# Reviewing a nanobody interface with a Campylobacterota nucleotidyltransferase

This site on a nucleotidyltransferase from Campylobacterota posed a problem of mixed chemistry. Aromatic and aliphatic side chains lay among lysines, an aspartate and exposed backbone, so a nanobody had to cover the greasy parts without leaving polar groups cut off from both water and a partner.

Target sequence: MINSNEIILKLKELRPIYEKEGMKLIGIFGSFAKNSATENSDIDILYELDTKKFYERNEGFKSFLRIKEIKEELKNIFKRDIDLCAKSGLSNTGEKYILGNTIYV

Starting nanobody: EVQLVESGGGLVQPGGSLTLSCAASGFTISTADMAWYRQAPGKKRELVAYINILGGASYMKSVKGRFTISRDNAKNSVYLQMNSLRAEDTAVYYCAALDLARVRDYWGQGTLVTVSS

All structures and changes in binding described here were predicted by computation, and none was measured. Numbering is sequential along each chain and follows no antibody scheme. Each variant was built on and compared with the template, meaning the best design up to that point.

## 1. T31→F

The binder's T31, in CDR1, only grazed target S88. With phenylalanine there, computed binding went up, and the variant became the template. The ring lay against target S88 and G89, although binder D105 lost its contact with target F64. The larger side chain probably covered a surface left open by these small residues, which threonine could hardly reach.

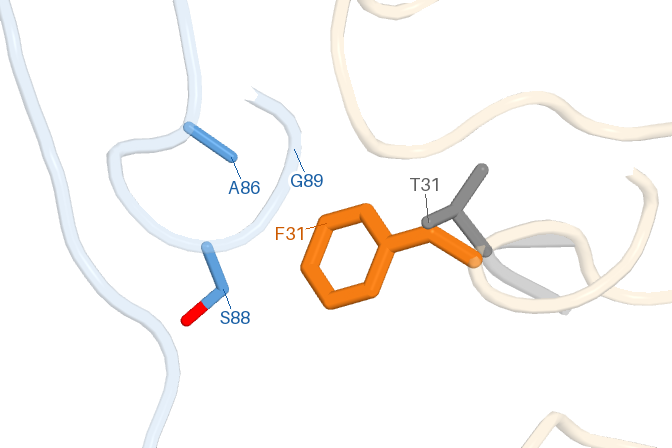
T31→F is shown near target A86, S88 and G89, with the old side chain gray, the new one orange and target residues blue. Dashes in these pictures mark polar contacts in a single prediction; the discussion ignores those that don't recur across predictions.

## 2. D105→A

In CDR3, D105 formed a salt bridge with target K68. Alanine was expected to reduce affinity, and the template was kept. A105 merely brushed target F64. Elsewhere, binder Y50 lost a hydrogen bond to target S63, while the backbone of binder I53 gained one to target Y55. Removing the lysine's charged partner was the likeliest cost.

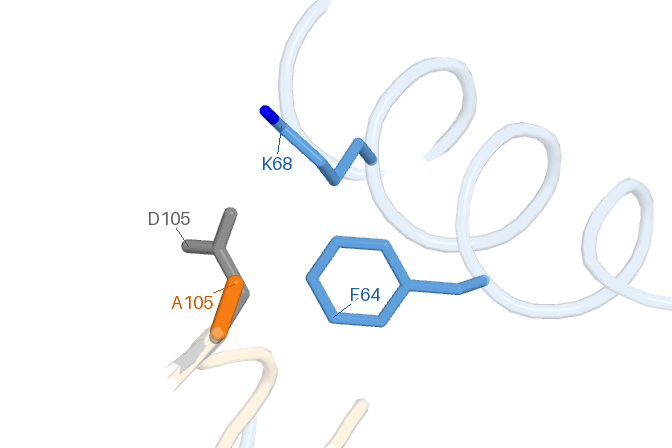
D105→A is shown beside target F64 and K68.

## 3. L54→G + D99→E + A101→V

L54 in CDR2 rested against target T51, K52 and Y55. In CDR3, D99 had no stable contact, while A101 touched target G89 and shared a backbone hydrogen bond with target A86. Computed binding went down, so the set was dropped. V101 preserved alanine's contacts and E99 found no partner, but G54 lost everything leucine had touched. That loss plausibly explained the decline, though it was not tested alone.

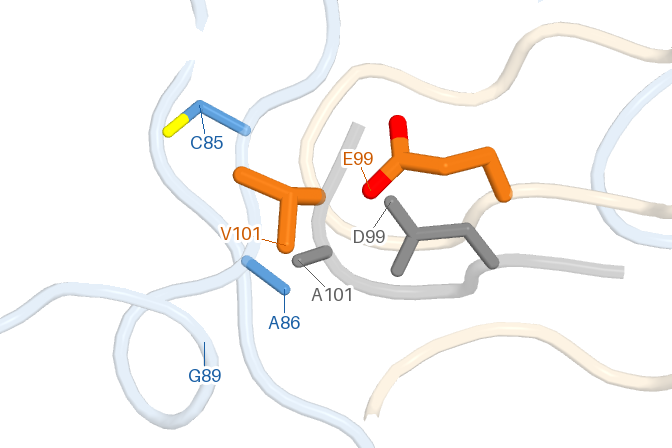
A101→V and D99→E appear with target C85, A86 and G89.

## 4. N52→T + L54→F + D105→E

In CDR2, N52 lay against target Y55, and L54 against target T51, K52 and Y55. Binder D105 paired with target K68. Together the replacements were expected to enhance affinity, and all three entered the template.

T52 added contact with target G60, F54 covered the same residues as leucine, and E105 kept the salt bridge while reaching target F64. Binder L47 and Y50 gave up some contacts. A broader ring and a longer acid may have improved the fit, but their contributions could not be separated from threonine's.

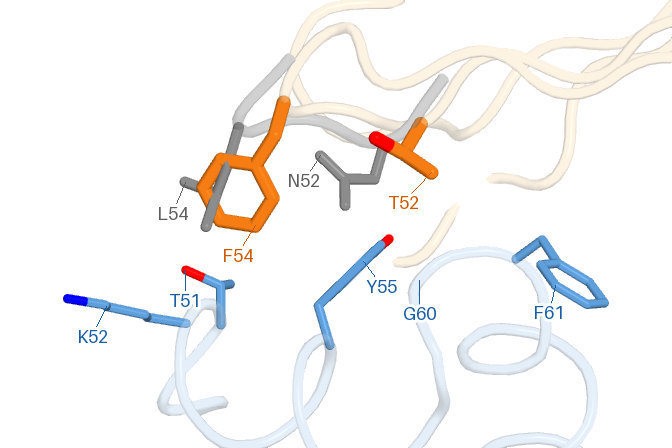
L54→F and N52→T are drawn with target T51, K52, Y55, G60 and F61.

## 5. I53→L

I53 in CDR2 touched both T51 and Y55 of the target. Its isomer sent computed binding sharply down and was not retained. L53 still met Y55 but no longer reached T51, and binder T52 lost target G60. New contacts from binder Y50 and L98 did not compensate. Since size and hydrophobicity hardly changed, the position of the branch probably mattered.

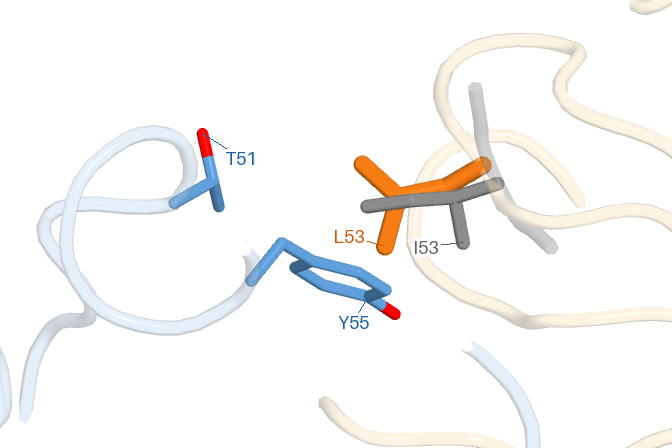
I53→L is shown next to target T51 and Y55.

## 6. V103→D

V103 in CDR3 sat among target F64, I67, K68 and L84. Aspartate was expected to reduce affinity greatly, so valine stayed. The complex could not be modelled reliably, leaving the new contacts unknown. A carboxylate is costly to strip of water, and this largely nonpolar patch probably offered little in return, despite the lysine.

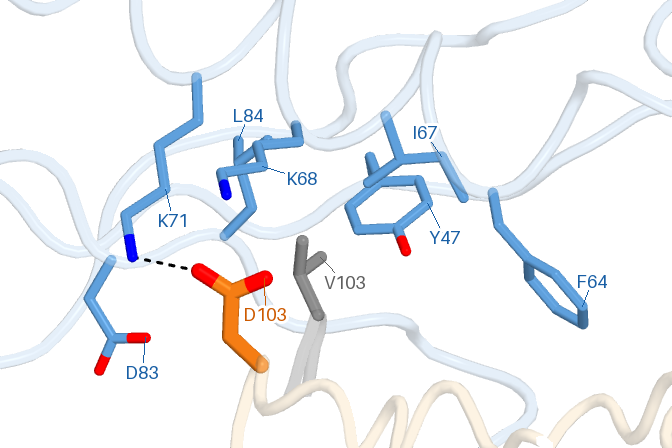
V103→D appears with target residues including Y47, F64, I67, K68 and L84.

## 7. T52→N

This replacement restored the starting residue where binder T52 contacted target Y55 and G60. Computed binding went down steeply, and the template kept threonine. N52 touched only Y55, while binder Y50 took up packing and a hydrogen bond with target G60. Threonine may have seated the loop better in this particular template, but the contacts did not explain so large an effect.

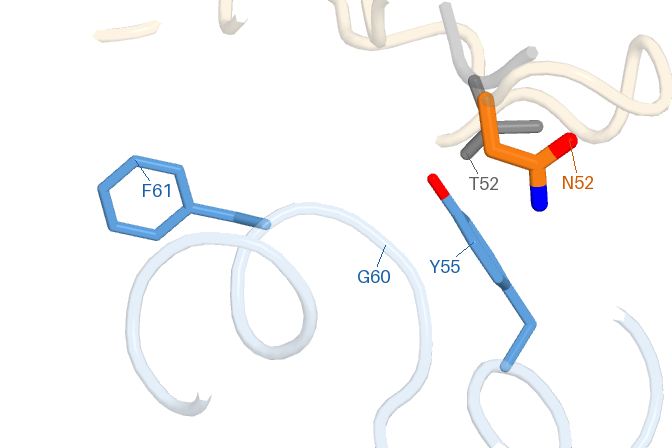
T52→N is drawn beside target Y55, G60 and F61.

## 8. F31→Y + L98→R + R102→Q

Binder F31 covered target S88 and G89. In CDR3, L98 lay on target F64, and R102 touched target C85 and formed a salt bridge with target D83. The combination was expected to reduce affinity and was set aside.

Y31 added target A86 and R98 added target F61, but Q102 only skimmed target L84 and C85. The bridge to D83 disappeared, as did the one between binder E105 and target K68. These losses probably outweighed the added packing, though no single replacement could be blamed.

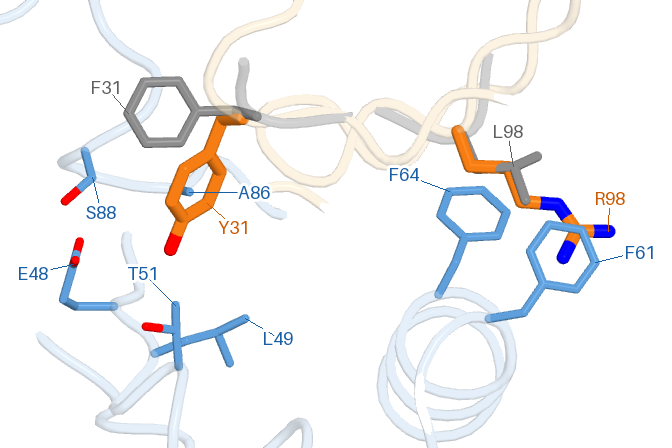
F31→Y and L98→R are shown with target residues including F61, F64, A86 and S88.

## 9. F31→G + F54→L + L98→I

Binder F31 met target S88 and G89, F54 met target T51, K52 and Y55, and L98 met target F64. Computed binding went far down, leaving the template unchanged. I98 still reached F64, but G31 made no lasting contact and L54 lost K52. The salt bridge from binder R102 to target D83 also vanished. Removing both rings was a likely cause, consistent with the gains in variants 1 and 4.

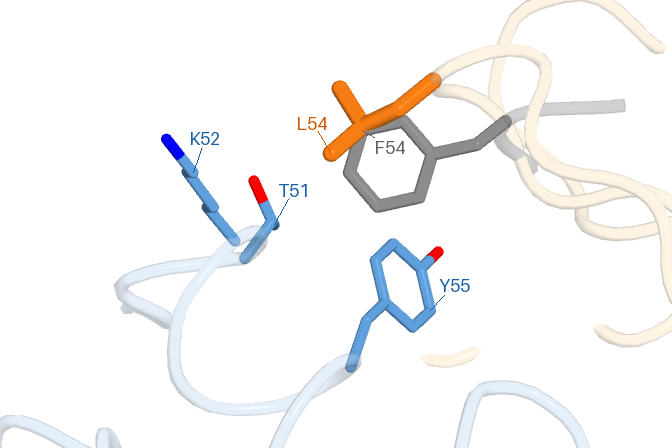
F54→L appears alongside target T51, K52 and Y55.

## 10. L98→D

Binder L98 made a nonpolar contact with target F64. Aspartate was expected to enhance affinity and was carried forward. D98 lay against the same ring and formed no new salt bridge, so the contacts did not account for the gain. One possibility was that an acid suited the lysine-bearing target surface at longer range.

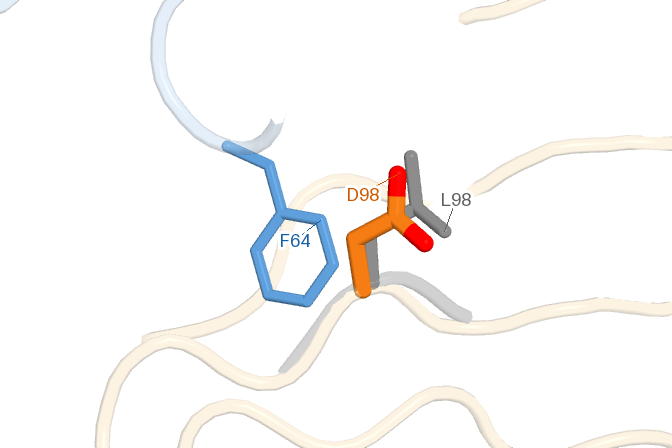
L98→D is shown with target F64.

## 11. A32→N + S58→E + D99→S

Neither A32 in CDR1 nor S58 in CDR2 had a stable target contact, and binder D99 only grazed target F64. Computed binding went down markedly, and none of the three was adopted. E58 reached target F61, while N32 and S99 had no steady partner. These contacts gave no clear explanation, though a larger polar residue at position 32 might have disturbed the binder's own loop packing.

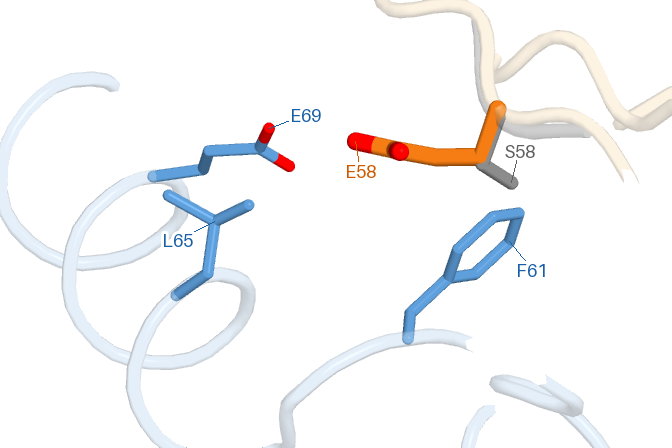
S58→E is drawn with target F61, L65 and E69, with the old binder superimposed on the new pose.

## 12. G56→S + S58→E + D99→S

G56 and S58 in CDR2 lacked lasting target contacts, and binder D99 brushed target F64. Computed binding stayed about level, so the template stood. Neither S56 nor E58 engaged the target, S99 kept the faint contact, and binder L100 lost target I67. Because S58→E + D99→S was tolerated here, A32→N became the main suspect in the previous variant.

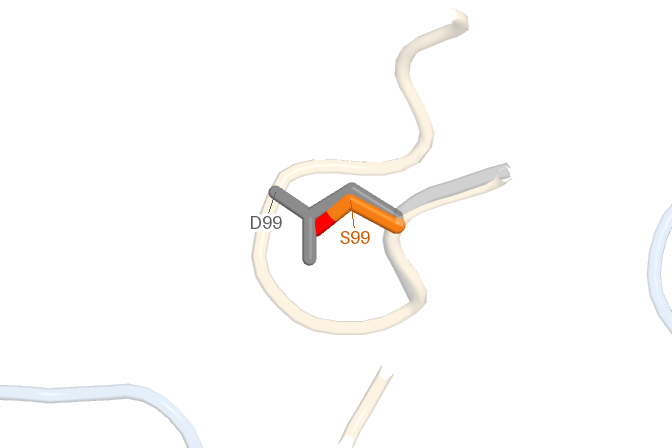
D99→S is shown with no target residue near enough to draw.

## 13. A57→T + S58→E + D99→S

A57 in CDR2, like its neighbour S58, had no steady partner, while binder D99 lightly touched target F64. Predicted affinity was essentially unchanged, and the variant was not taken up. T57 stayed clear of the target and S99 still grazed F64. Binder E58 and T52 reached target F61 and R102 reached target C85, while L100 lost target I67. The added contacts apparently brought no net benefit.

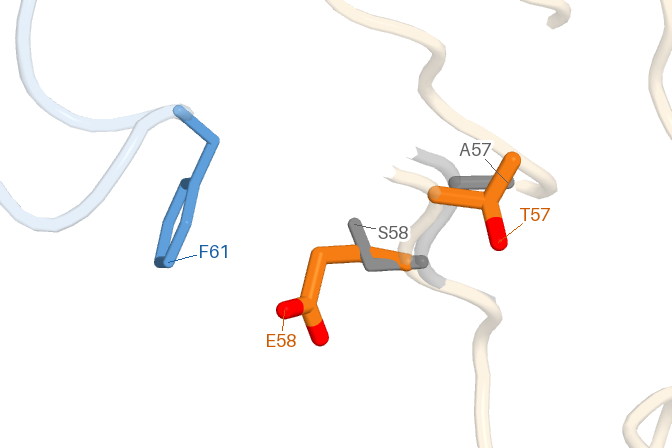
S58→E and A57→T appear with target F61.

## 14. F31→I + R104→Y + E105→Q

Binder F31 lay over target S88 and G89. In CDR3, R104 skimmed target F64, while E105 rested on that ring and paired with target K68. These replacements were expected to reduce affinity and were discarded. I31 made only faint contact with S88 and G89, as did Y104 and Q105 with F64, and the salt bridge was gone. Both the missing ring and the missing charge probably contributed, in line with variants 1 and 2.

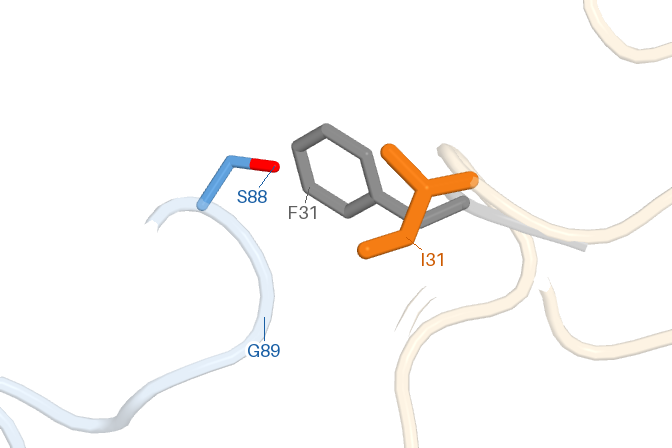
F31→I is shown near target S88 and G89.

## 15. I29→F + A57→T + D99→S

I29 in CDR1 and A57 in CDR2 had no stable contacts with the target, and binder D99 just reached target F64. Computed binding went up, making this the new template. F29 and T57 did not engage the target, S99 remained marginal, and binder L100 lost target I67, so the contacts left the gain unexplained. Comparison with variant 13 pointed to I29→F, perhaps acting through loop support, but that variant also carried S58→E.

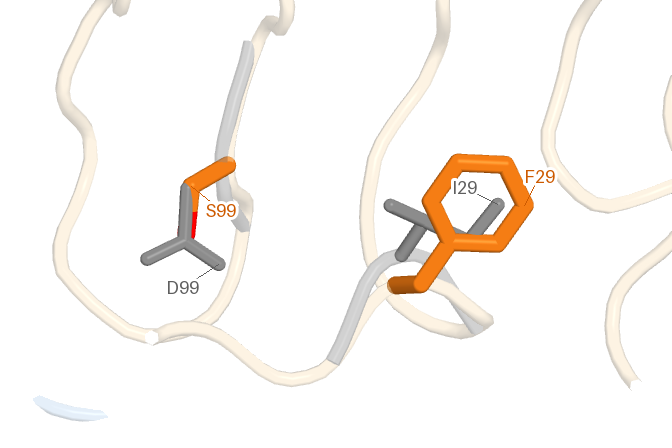
D99→S and I29→F are drawn without target residues, none being close enough.

## 16. T52→N

Binder T52, still against target Y55 and G60, was again returned to asparagine. This time computed binding hardly moved, and threonine was retained. N52 kept Y55 and formed a hydrogen bond to the backbone of G60, which it had not done in variant 7. That bond may have offset the lost packing, suggesting that the preference here depended on the rest of the binder.

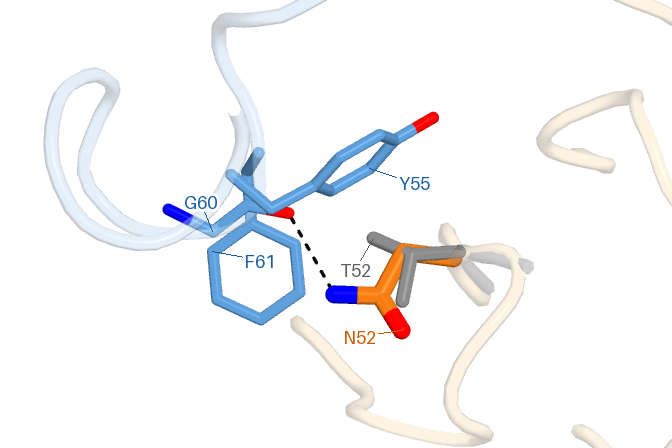
T52→N is shown among target Y55, G60 and F61.

## 17. D33→R

D33 in CDR1 lay against target Y55 and formed a hydrogen bond with it. Arginine was expected to reduce affinity severely, and aspartate remained. No dependable model of the complex emerged. Arginine is much longer, oppositely charged and unable to accept a hydrogen bond as aspartate does, so it probably both broke that interaction and crowded the interface.

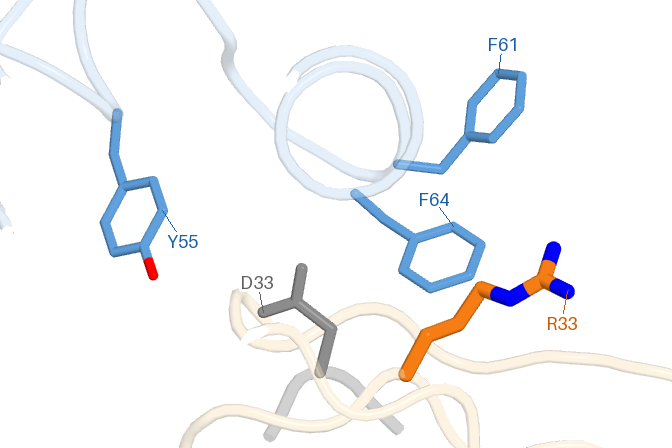
D33→R appears with target Y55, F61 and F64.

## 18. I53→V + F54→Q + D98→A

Binder I53 and F54 both touched target T51 and Y55, with F54 also reaching target K52, while D98 lay on target F64. Computed binding went down by a wide margin, and the template was kept. All three new residues held those partners, and Q54 even added a hydrogen bond to T51, although binder T52 lost target G60. Less nonpolar bulk in CDR2 or the missing acid could have been responsible, but the contacts did not settle it.

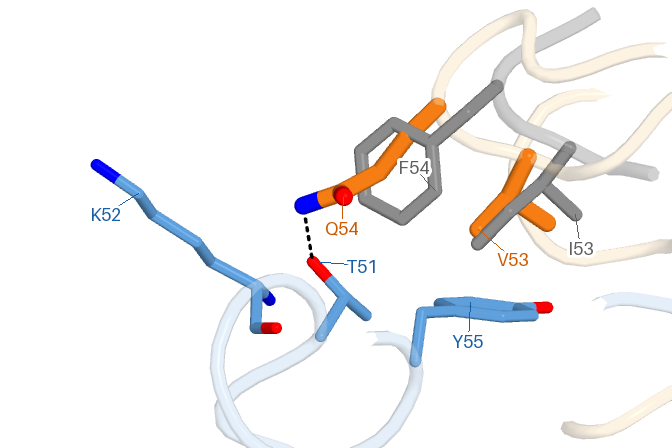
F54→Q and I53→V are drawn beside target T51, K52 and Y55.

## The resulting design and what the target favored

Variant 15 was the best design overall. It carried I29→F + T31→F + N52→T + L54→F + A57→T + L98→D + D99→S + D105→E, which together were expected to enhance affinity greatly over the start, and its interface was predicted with confidence.

Final sequence: EVQLVESGGGLVQPGGSLTLSCAASGFTFSFADMAWYRQAPGKKRELVAYITIFGGTSYMKSVKGRFTISRDNAKNSVYLQMNSLRAEDTAVYYCAADSLARVREYWGQGTLVTVSS

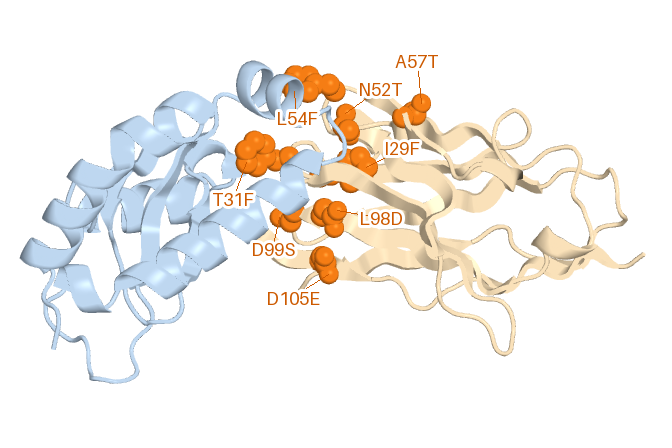
The whole final complex is shown with the target pale blue, the binder pale orange and side chains that differ from the start as orange spheres.

The predictions favored a binder that surrounded target Y55, with aspartate at 33 for the hydrogen bond, isoleucine at 53 and probably an aromatic ring at 54. Threonine was the safer choice at 52, although asparagine matched it in one template. Phenylalanine at 31 extended the interface, finally lying against target T51, A86 and S88.

In CDR3, the favored arrangement had a compact nonpolar residue at 103 against target Y47, F64, I67 and L84, an acid at 105 facing target K68, and aspartate at 98. It also preserved the salt bridge from binder R102 to target D83 and the backbone hydrogen bonds from binder L100 and A101 to target Y47 and A86. Binder positions 56 to 58 and 99 appeared more tolerant.

The predictions argued against aspartate at 103, arginine at 33, leucine at 53 and removing the charge at 105. Less directly, they argued against stripping the rings from 31 and 54 or placing asparagine at 32. They favored preserving side-chain shape and charge pairing over simply adding contacts.